# Edits to a minibinder against a sigma-70 region 2 protein

The target is an RNA polymerase sigma-70 region 2 domain-containing protein from Bacillota.

Target sequence: MRQTKNAMDDLIQKNLTDNYQKYYRLAYSYVHNEADAMDIVQEGAYKAILKSGLLENPDYVGTWIYRIMVNEALSFIRKQKHPFEELNEEFQPSTADQYEDIDLKRAIEQLGEPDGTIIKLRFYEDMKLEQIADILDENLNSIKSRLYRSLKRLRFSLE

Starting binder: NKLEAFLAENWDKLTPYRREAAKKSVKKFKSFYRKLKKEGVEGYEKIMERFGAVVIFDFALAIAN

All structures and binding outcomes here are computed predictions, not measurements.

## Mutant 1

With tyrosine in place of Phe51, on helix 3, the binder is predicted to outbind the starting design by a wide margin. Phenylalanine lies against target Gln42 and Tyr46, whereas tyrosine keeps only Tyr46. Elsewhere, binder Ile47 reaches target Leu50, and binder Arg18 stops packing against target Glu34. These small shifts do not explain so large a gain. Tyr51 is carried forward.

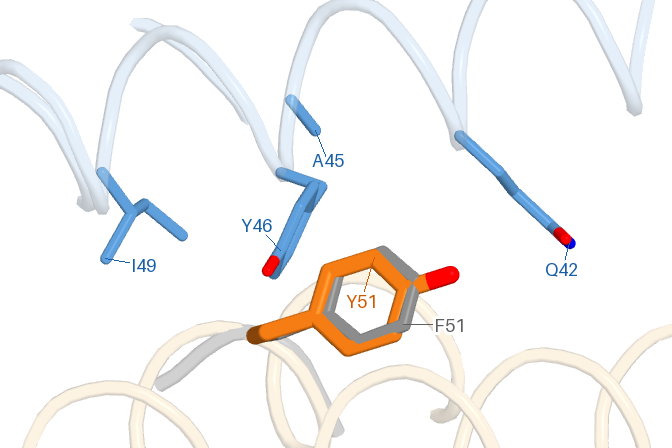
Tyrosine in place of Phe51, with the old side chain gray, the new one orange, and target Gln42, Ala45, Tyr46 and Ile49 blue. Dashes in these pictures mark polar contacts in a single prediction; the text counts only contacts that most of the models share.

## Mutant 2

All told, the mutant with glycine in place of Arg50 and asparagine in place of Phe57 is predicted to bind far more weakly than the best design so far. Arg50 forms a salt bridge with target Asp10, hydrogen-bonds to Gln13 and lies along Asp9 and Ile49, while Phe57 rests on target Thr17. Neither replacement holds a steady contact, so helix 3 probably loses much of its grip.

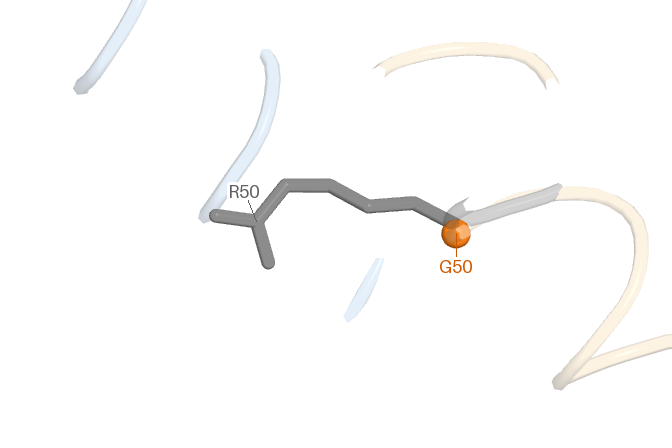
Glycine in place of Arg50, with the old binder laid onto the new pose.

## Mutant 3

Arginine in place of both Lys24 and Lys28 appears beneficial to predicted binding, and both edits are kept. Lys24 has no steady partner, but Arg24 pairs with target Asp36 and Asp39 and hydrogen-bonds to the Ala35 backbone. Arg28 retains the lysine's salt bridges to target Asp39 and Glu43 and adds packing and a hydrogen bond to Gln42. Arginine's reach and broad guanidinium group plausibly help helix 2 engage this acidic patch.

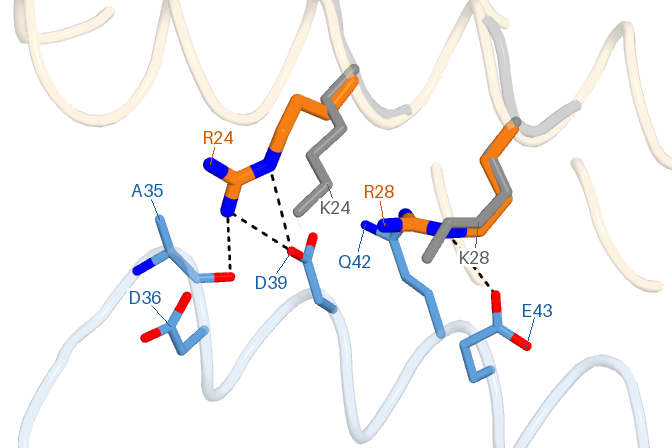
Arginine in place of Lys24 and Lys28, with target Ala35, Asp36, Asp39, Gln42 and Glu43.

## Mutant 4

Carrying lysine in place of Ala21 and threonine in place of Val55, the modelled complex appears far less stable than that of the best design so far. Ala21 normally sits against target Met38, and Val55 against target Gln42. The mutant cannot be placed reliably, so I can only suspect that lysine crowds a tight spot, or that threonine's hydroxyl is poorly accommodated.

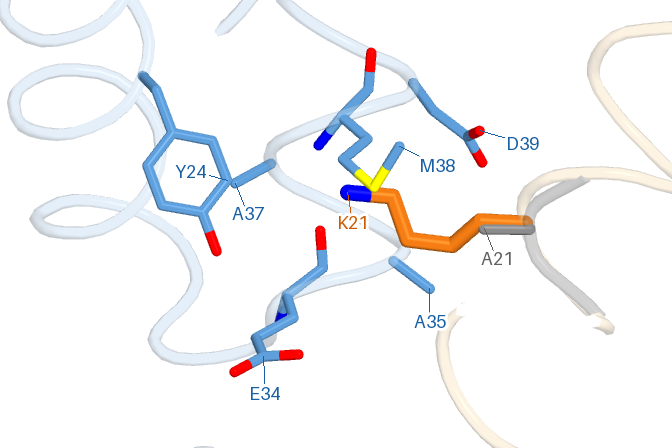
Lysine in place of Ala21, laid onto the earlier pose, with target residues including Glu34, Ala35 and Met38.

## Mutant 5

Swapped into the best design so far, leucine in place of both Arg24 and Asp58 severely impairs predicted binding. The edits remove the groups that pair with target Asp36 and Asp39 and hydrogen-bond to target Tyr20. No trustworthy pose emerges to show what the leucines do instead, and this mutant alone cannot separate their effects.

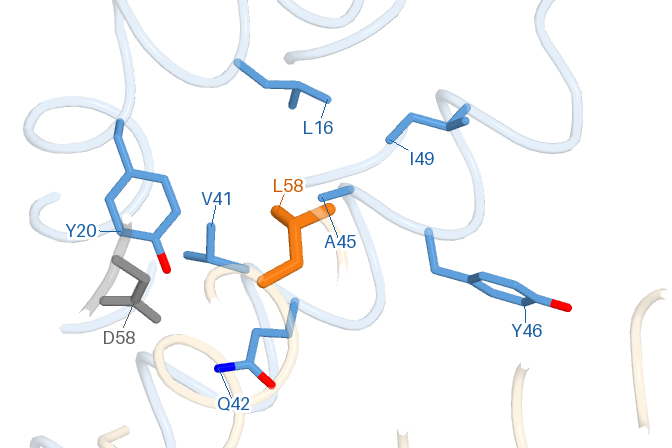
Leucine in place of Asp58, laid onto the earlier pose, with target residues including Leu16, Tyr20 and Gln42.

## Mutant 6

With tyrosine in place of both Leu36 and Arg50, the binder is predicted to fall far short of the best design so far. Leu36 ordinarily nestles against target Tyr46 and Leu50, and Arg50 engages target Asp10 and Gln13. The new binding mode is uncertain. Tyrosine cannot replace the salt bridge and may be too bulky at position 36; either could account for the loss.

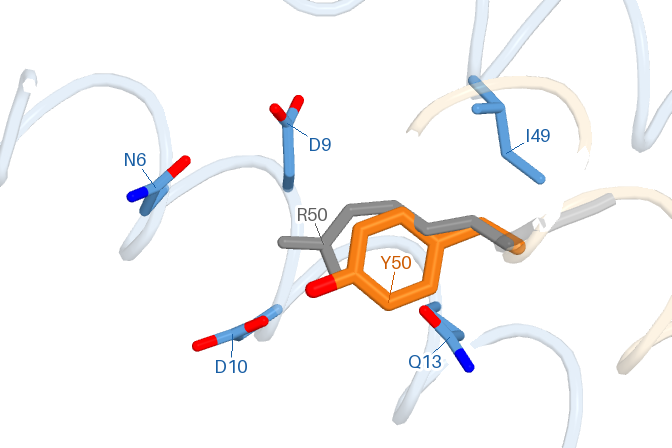
Tyrosine in place of Arg50, laid onto the earlier pose, with target Asn6, Asp9, Asp10, Gln13 and Ile49.

## Mutant 7

Overall, the mutant with tyrosine in place of Ile47 and asparagine in place of Leu61 is expected to bind much more weakly. Ile47 touches only target Ile49, while tyrosine also spreads over Gln13, Leu16 and Thr17. Asn61, however, gives up leucine's contact with target Gln21, and binder Arg28 loses its hydrogen bond to target Gln42. The large ring may shift the binder, or the lost leucine packing may outweigh the new contacts.

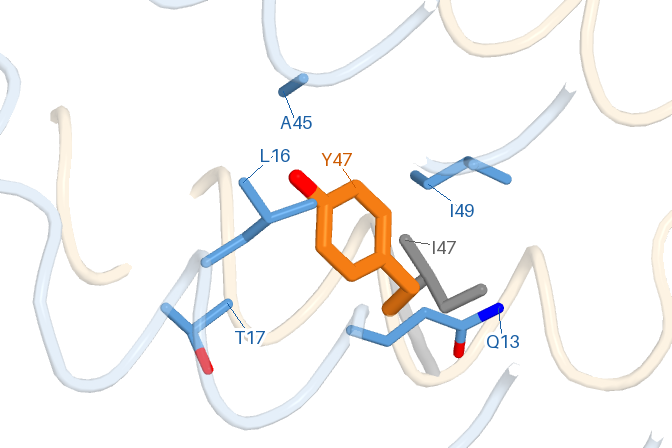
Tyrosine in place of Ile47, with the old binder laid onto the new pose, beside target Gln13, Leu16, Thr17, Ala45 and Ile49.

## Mutant 8

Histidine in place of Phe32, together with glycine in place of Asp58, appears to benefit predicted binding, and both are carried forward. Histidine keeps the ring contact with target Tyr46 and adds a hydrogen bond to Glu43. Glycine surrenders aspartate's hydrogen bond to target Tyr20 and only grazes that ring, which binder Leu61 now contacts. The gain could come from the new bond or from no longer having to partly desolvate a carboxylate.

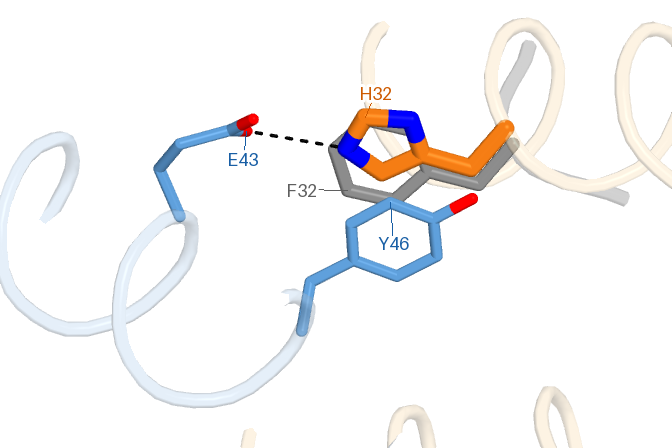
Histidine in place of Phe32, with target Glu43 and Tyr46.

## Mutant 9

Carrying phenylalanine in place of Arg28, the modelled complex appears about as stable as that of the best design so far, which remains mutant 8. Arginine's salt bridges to target Asp39 and Glu43 and its hydrogen bond to Gln42 disappear, and the ring merely brushes the acids. Perhaps these polar contacts earn little more than they cost in lost hydration.

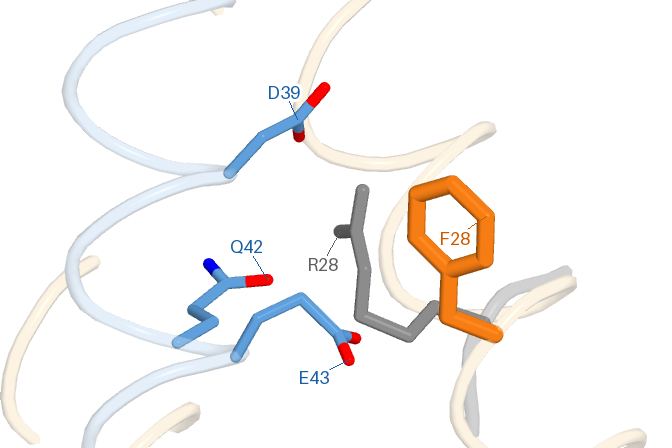
Phenylalanine in place of Arg28, with target Asp39, Gln42 and Glu43.

## Mutant 10

Introduced alone, leucine in place of Arg24 does not appreciably alter predicted binding and is not kept. Salt bridges to target Asp36 and Asp39 give way to simple packing against Asp39. This tolerance points toward Leu58 as the trouble in mutant 5, although the surrounding design has since changed.

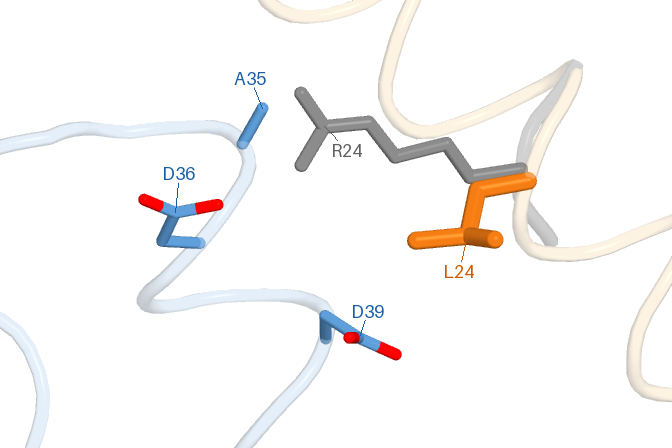
Leucine in place of Arg24, with target Ala35, Asp36 and Asp39.

## Mutant 11

With glutamate in place of Tyr17 and glutamine in place of Arg18, the binder is predicted to match the best design so far, which stands. Tyr17 only skims target Glu34 and Ala35; glutamate hydrogen-bonds to their backbone but brings its negative charge close to Glu34. Gln18 trades a salt bridge with that same acid for a hydrogen bond. Gains and penalties may cancel.

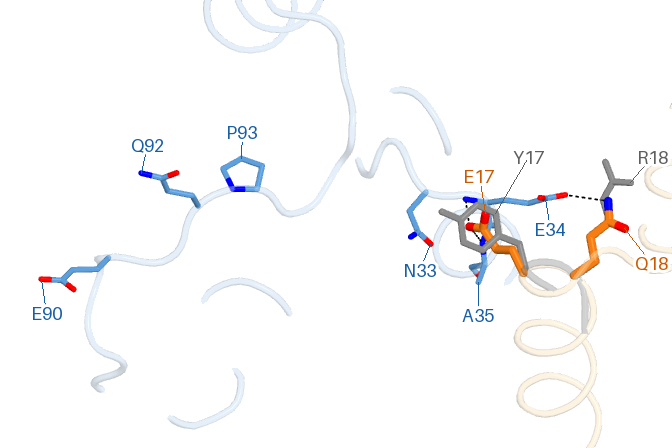
Glutamate in place of Tyr17 and glutamine in place of Arg18, with target residues including Asn33, Glu34 and Ala35.

## Mutant 12

All told, the mutant with histidine in place of Tyr17 and phenylalanine in place of His32 is computed to bind about the same, and is set aside. Position 17 stays marginal, and Phe32 keeps target Tyr46 while losing the hydrogen bond to Glu43. That bond therefore looks dispensable, hinting that Gly58 contributes to the gain in mutant 8.

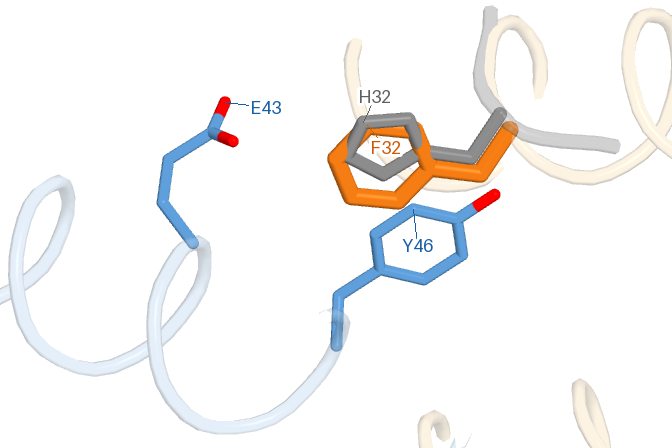
Phenylalanine in place of His32, with target Glu43 and Tyr46.

## Mutant 13

Methionine in place of both Ala21 and His32 appears inconsequential for predicted binding, and neither is kept. Met21 extends alanine's contacts with target Ala35 and Met38 to Glu34. Met32 still leans on target Tyr46, but Glu43 loses its polar links to binder positions 28 and 32. Position 21 evidently has room for a long side chain, so size alone is unlikely to explain mutant 4.

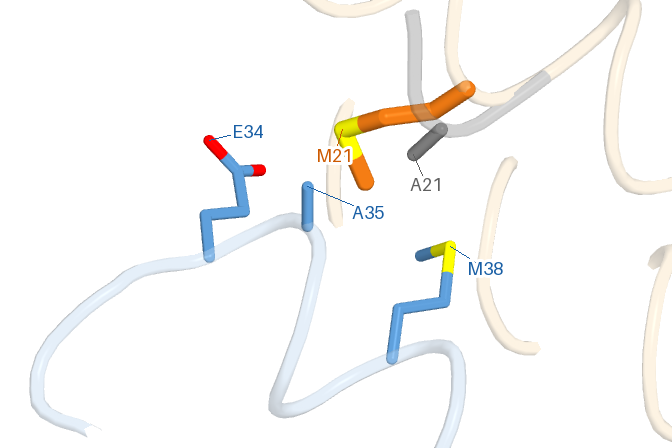
Methionine in place of Ala21, with target Glu34, Ala35 and Met38.

## Mutant 14

Carrying isoleucine in place of Arg24 and methionine in place of Ile47, the modelled complex appears about as stable as before, so neither edit is adopted. Ile24 loses the salt bridges and scarcely reaches target Asp39. Met47 keeps target Ile49 and adds Leu50, suggesting that a flexible aliphatic chain also suits this hydrophobic patch.

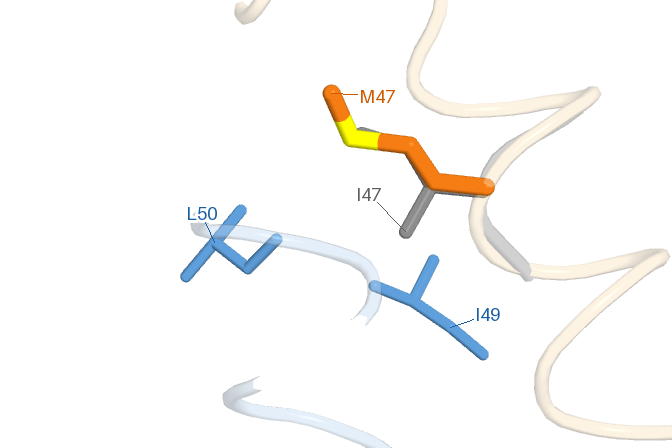
Methionine in place of Ile47, with target Ile49 and Leu50.

## Mutant 15

Swapped into the best design so far, lysine in place of His32 and phenylalanine in place of Tyr51 leave predicted binding essentially unchanged and are not retained. Lys32 turns the hydrogen bond with target Glu43 into a salt bridge and still meets Tyr46. Phe51, like tyrosine, lies against target Gln42 and Tyr46. Given mutant 1, either lysine compensates or the hydroxyl matters less in this background.

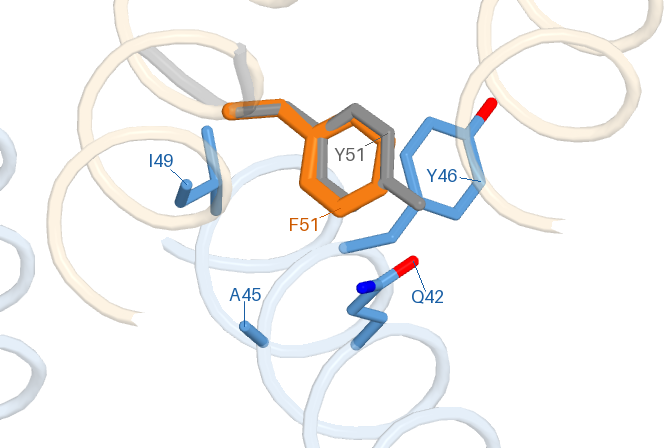
Phenylalanine in place of Tyr51, with target Gln42, Ala45, Tyr46 and Ile49.

## Mutant 16

With leucine in place of Val55, the binder is expected to match the best design so far, and valine stays. Both side chains rest against target Gln42, and the extra carbon finds no new partner.

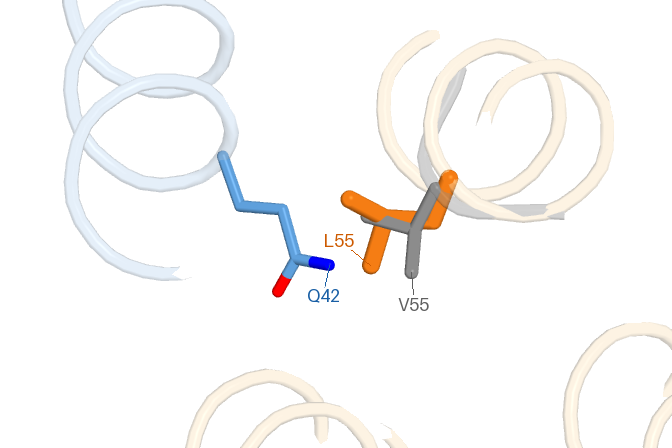
Leucine in place of Val55, with target Gln42.

## Mutant 17

On balance, the mutant with leucine in place of Met48 and glutamate in place of Leu61 is predicted to bind much the same, and is not kept. Position 48 loses only a glancing contact with target Tyr46. Glu61 abandons leucine's packing against target Tyr20 and hardly reaches Gln21. Leu61 thus seems replaceable, shifting suspicion in mutant 7 toward Tyr47.

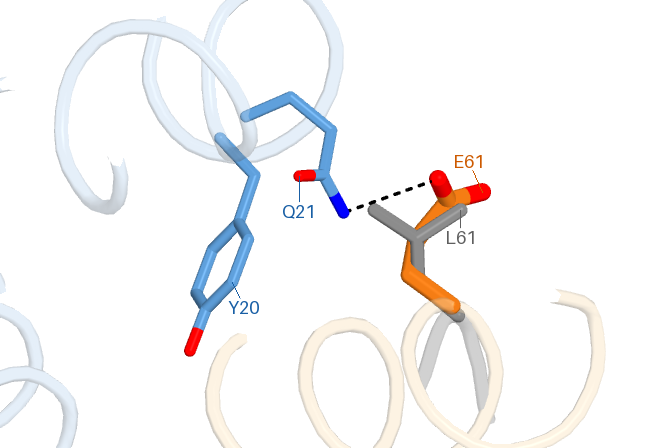
Glutamate in place of Leu61, with target Tyr20 and Gln21.

## Mutant 18

Tryptophan in place of Phe57 appears neutral for predicted binding, so phenylalanine stays. Both rings cover target Thr17 and Tyr20. The indole adds a hydrogen bond to the Thr17 backbone, which may simply replace one with water.

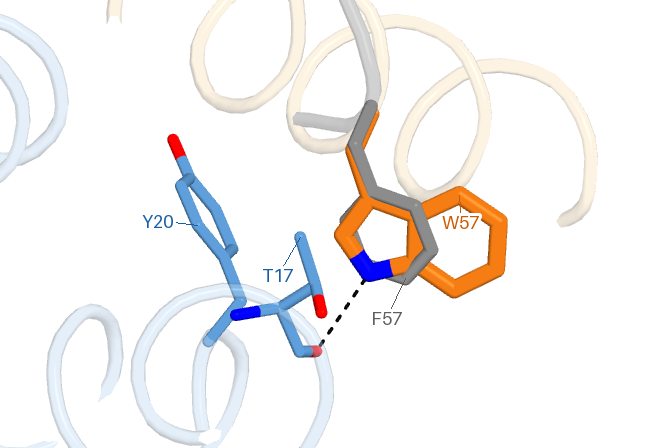
Tryptophan in place of Phe57, with target Thr17 and Tyr20.

## What this target wants from a binder

The best design overall is mutant 8, carrying Arg24, Arg28, His32, Tyr51 and Gly58. Its interface is modelled confidently, and it is predicted to bind far better than the start.

Final sequence: NKLEAFLAENWDKLTPYRREAAKRSVKRFKSHYRKLKKEGVEGYEKIMERYGAVVIFGFALAIAN

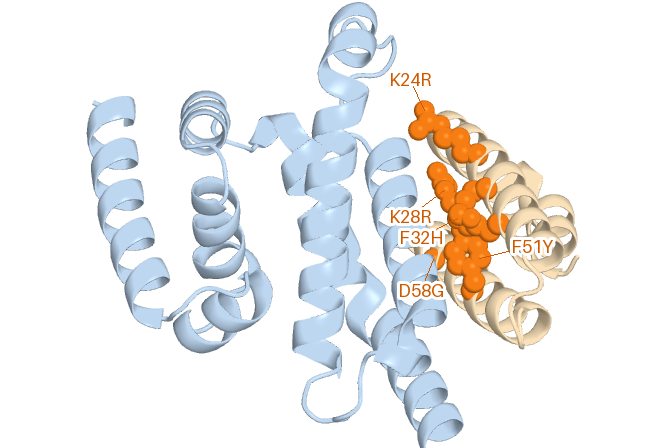
The final complex, with the target pale blue, the binder pale orange and side chains that differ from the start as orange spheres.

On binder helix 3, the predictions favor arginine at 50 for target Asp10 and Gln13, although it is never replaced alone. They favor aromatic rings at 51, preferably tyrosine, against target Tyr46, and at 57 against target Thr17 and Tyr20. Aliphatic side chains suit 47 and 55, and glycine suits 58. Binder Val54 and Phe59, both untested, cover target Leu16 and Met38 respectively.

On helix 2, the predictions favor arginines at 24 and 28 facing target Asp36, Asp39 and Glu43, though either alone can be replaced. Position 32 accepts varied side chains that reach target Tyr46, with binder Leu36 packing alongside.

The predictions argue against removing Arg50 along with Phe57 or Leu36, and against pairing lysine at 21 with threonine at 55. Tyrosine at 47 and leucine at 58 also look best avoided, though both warnings are inferred from paired edits.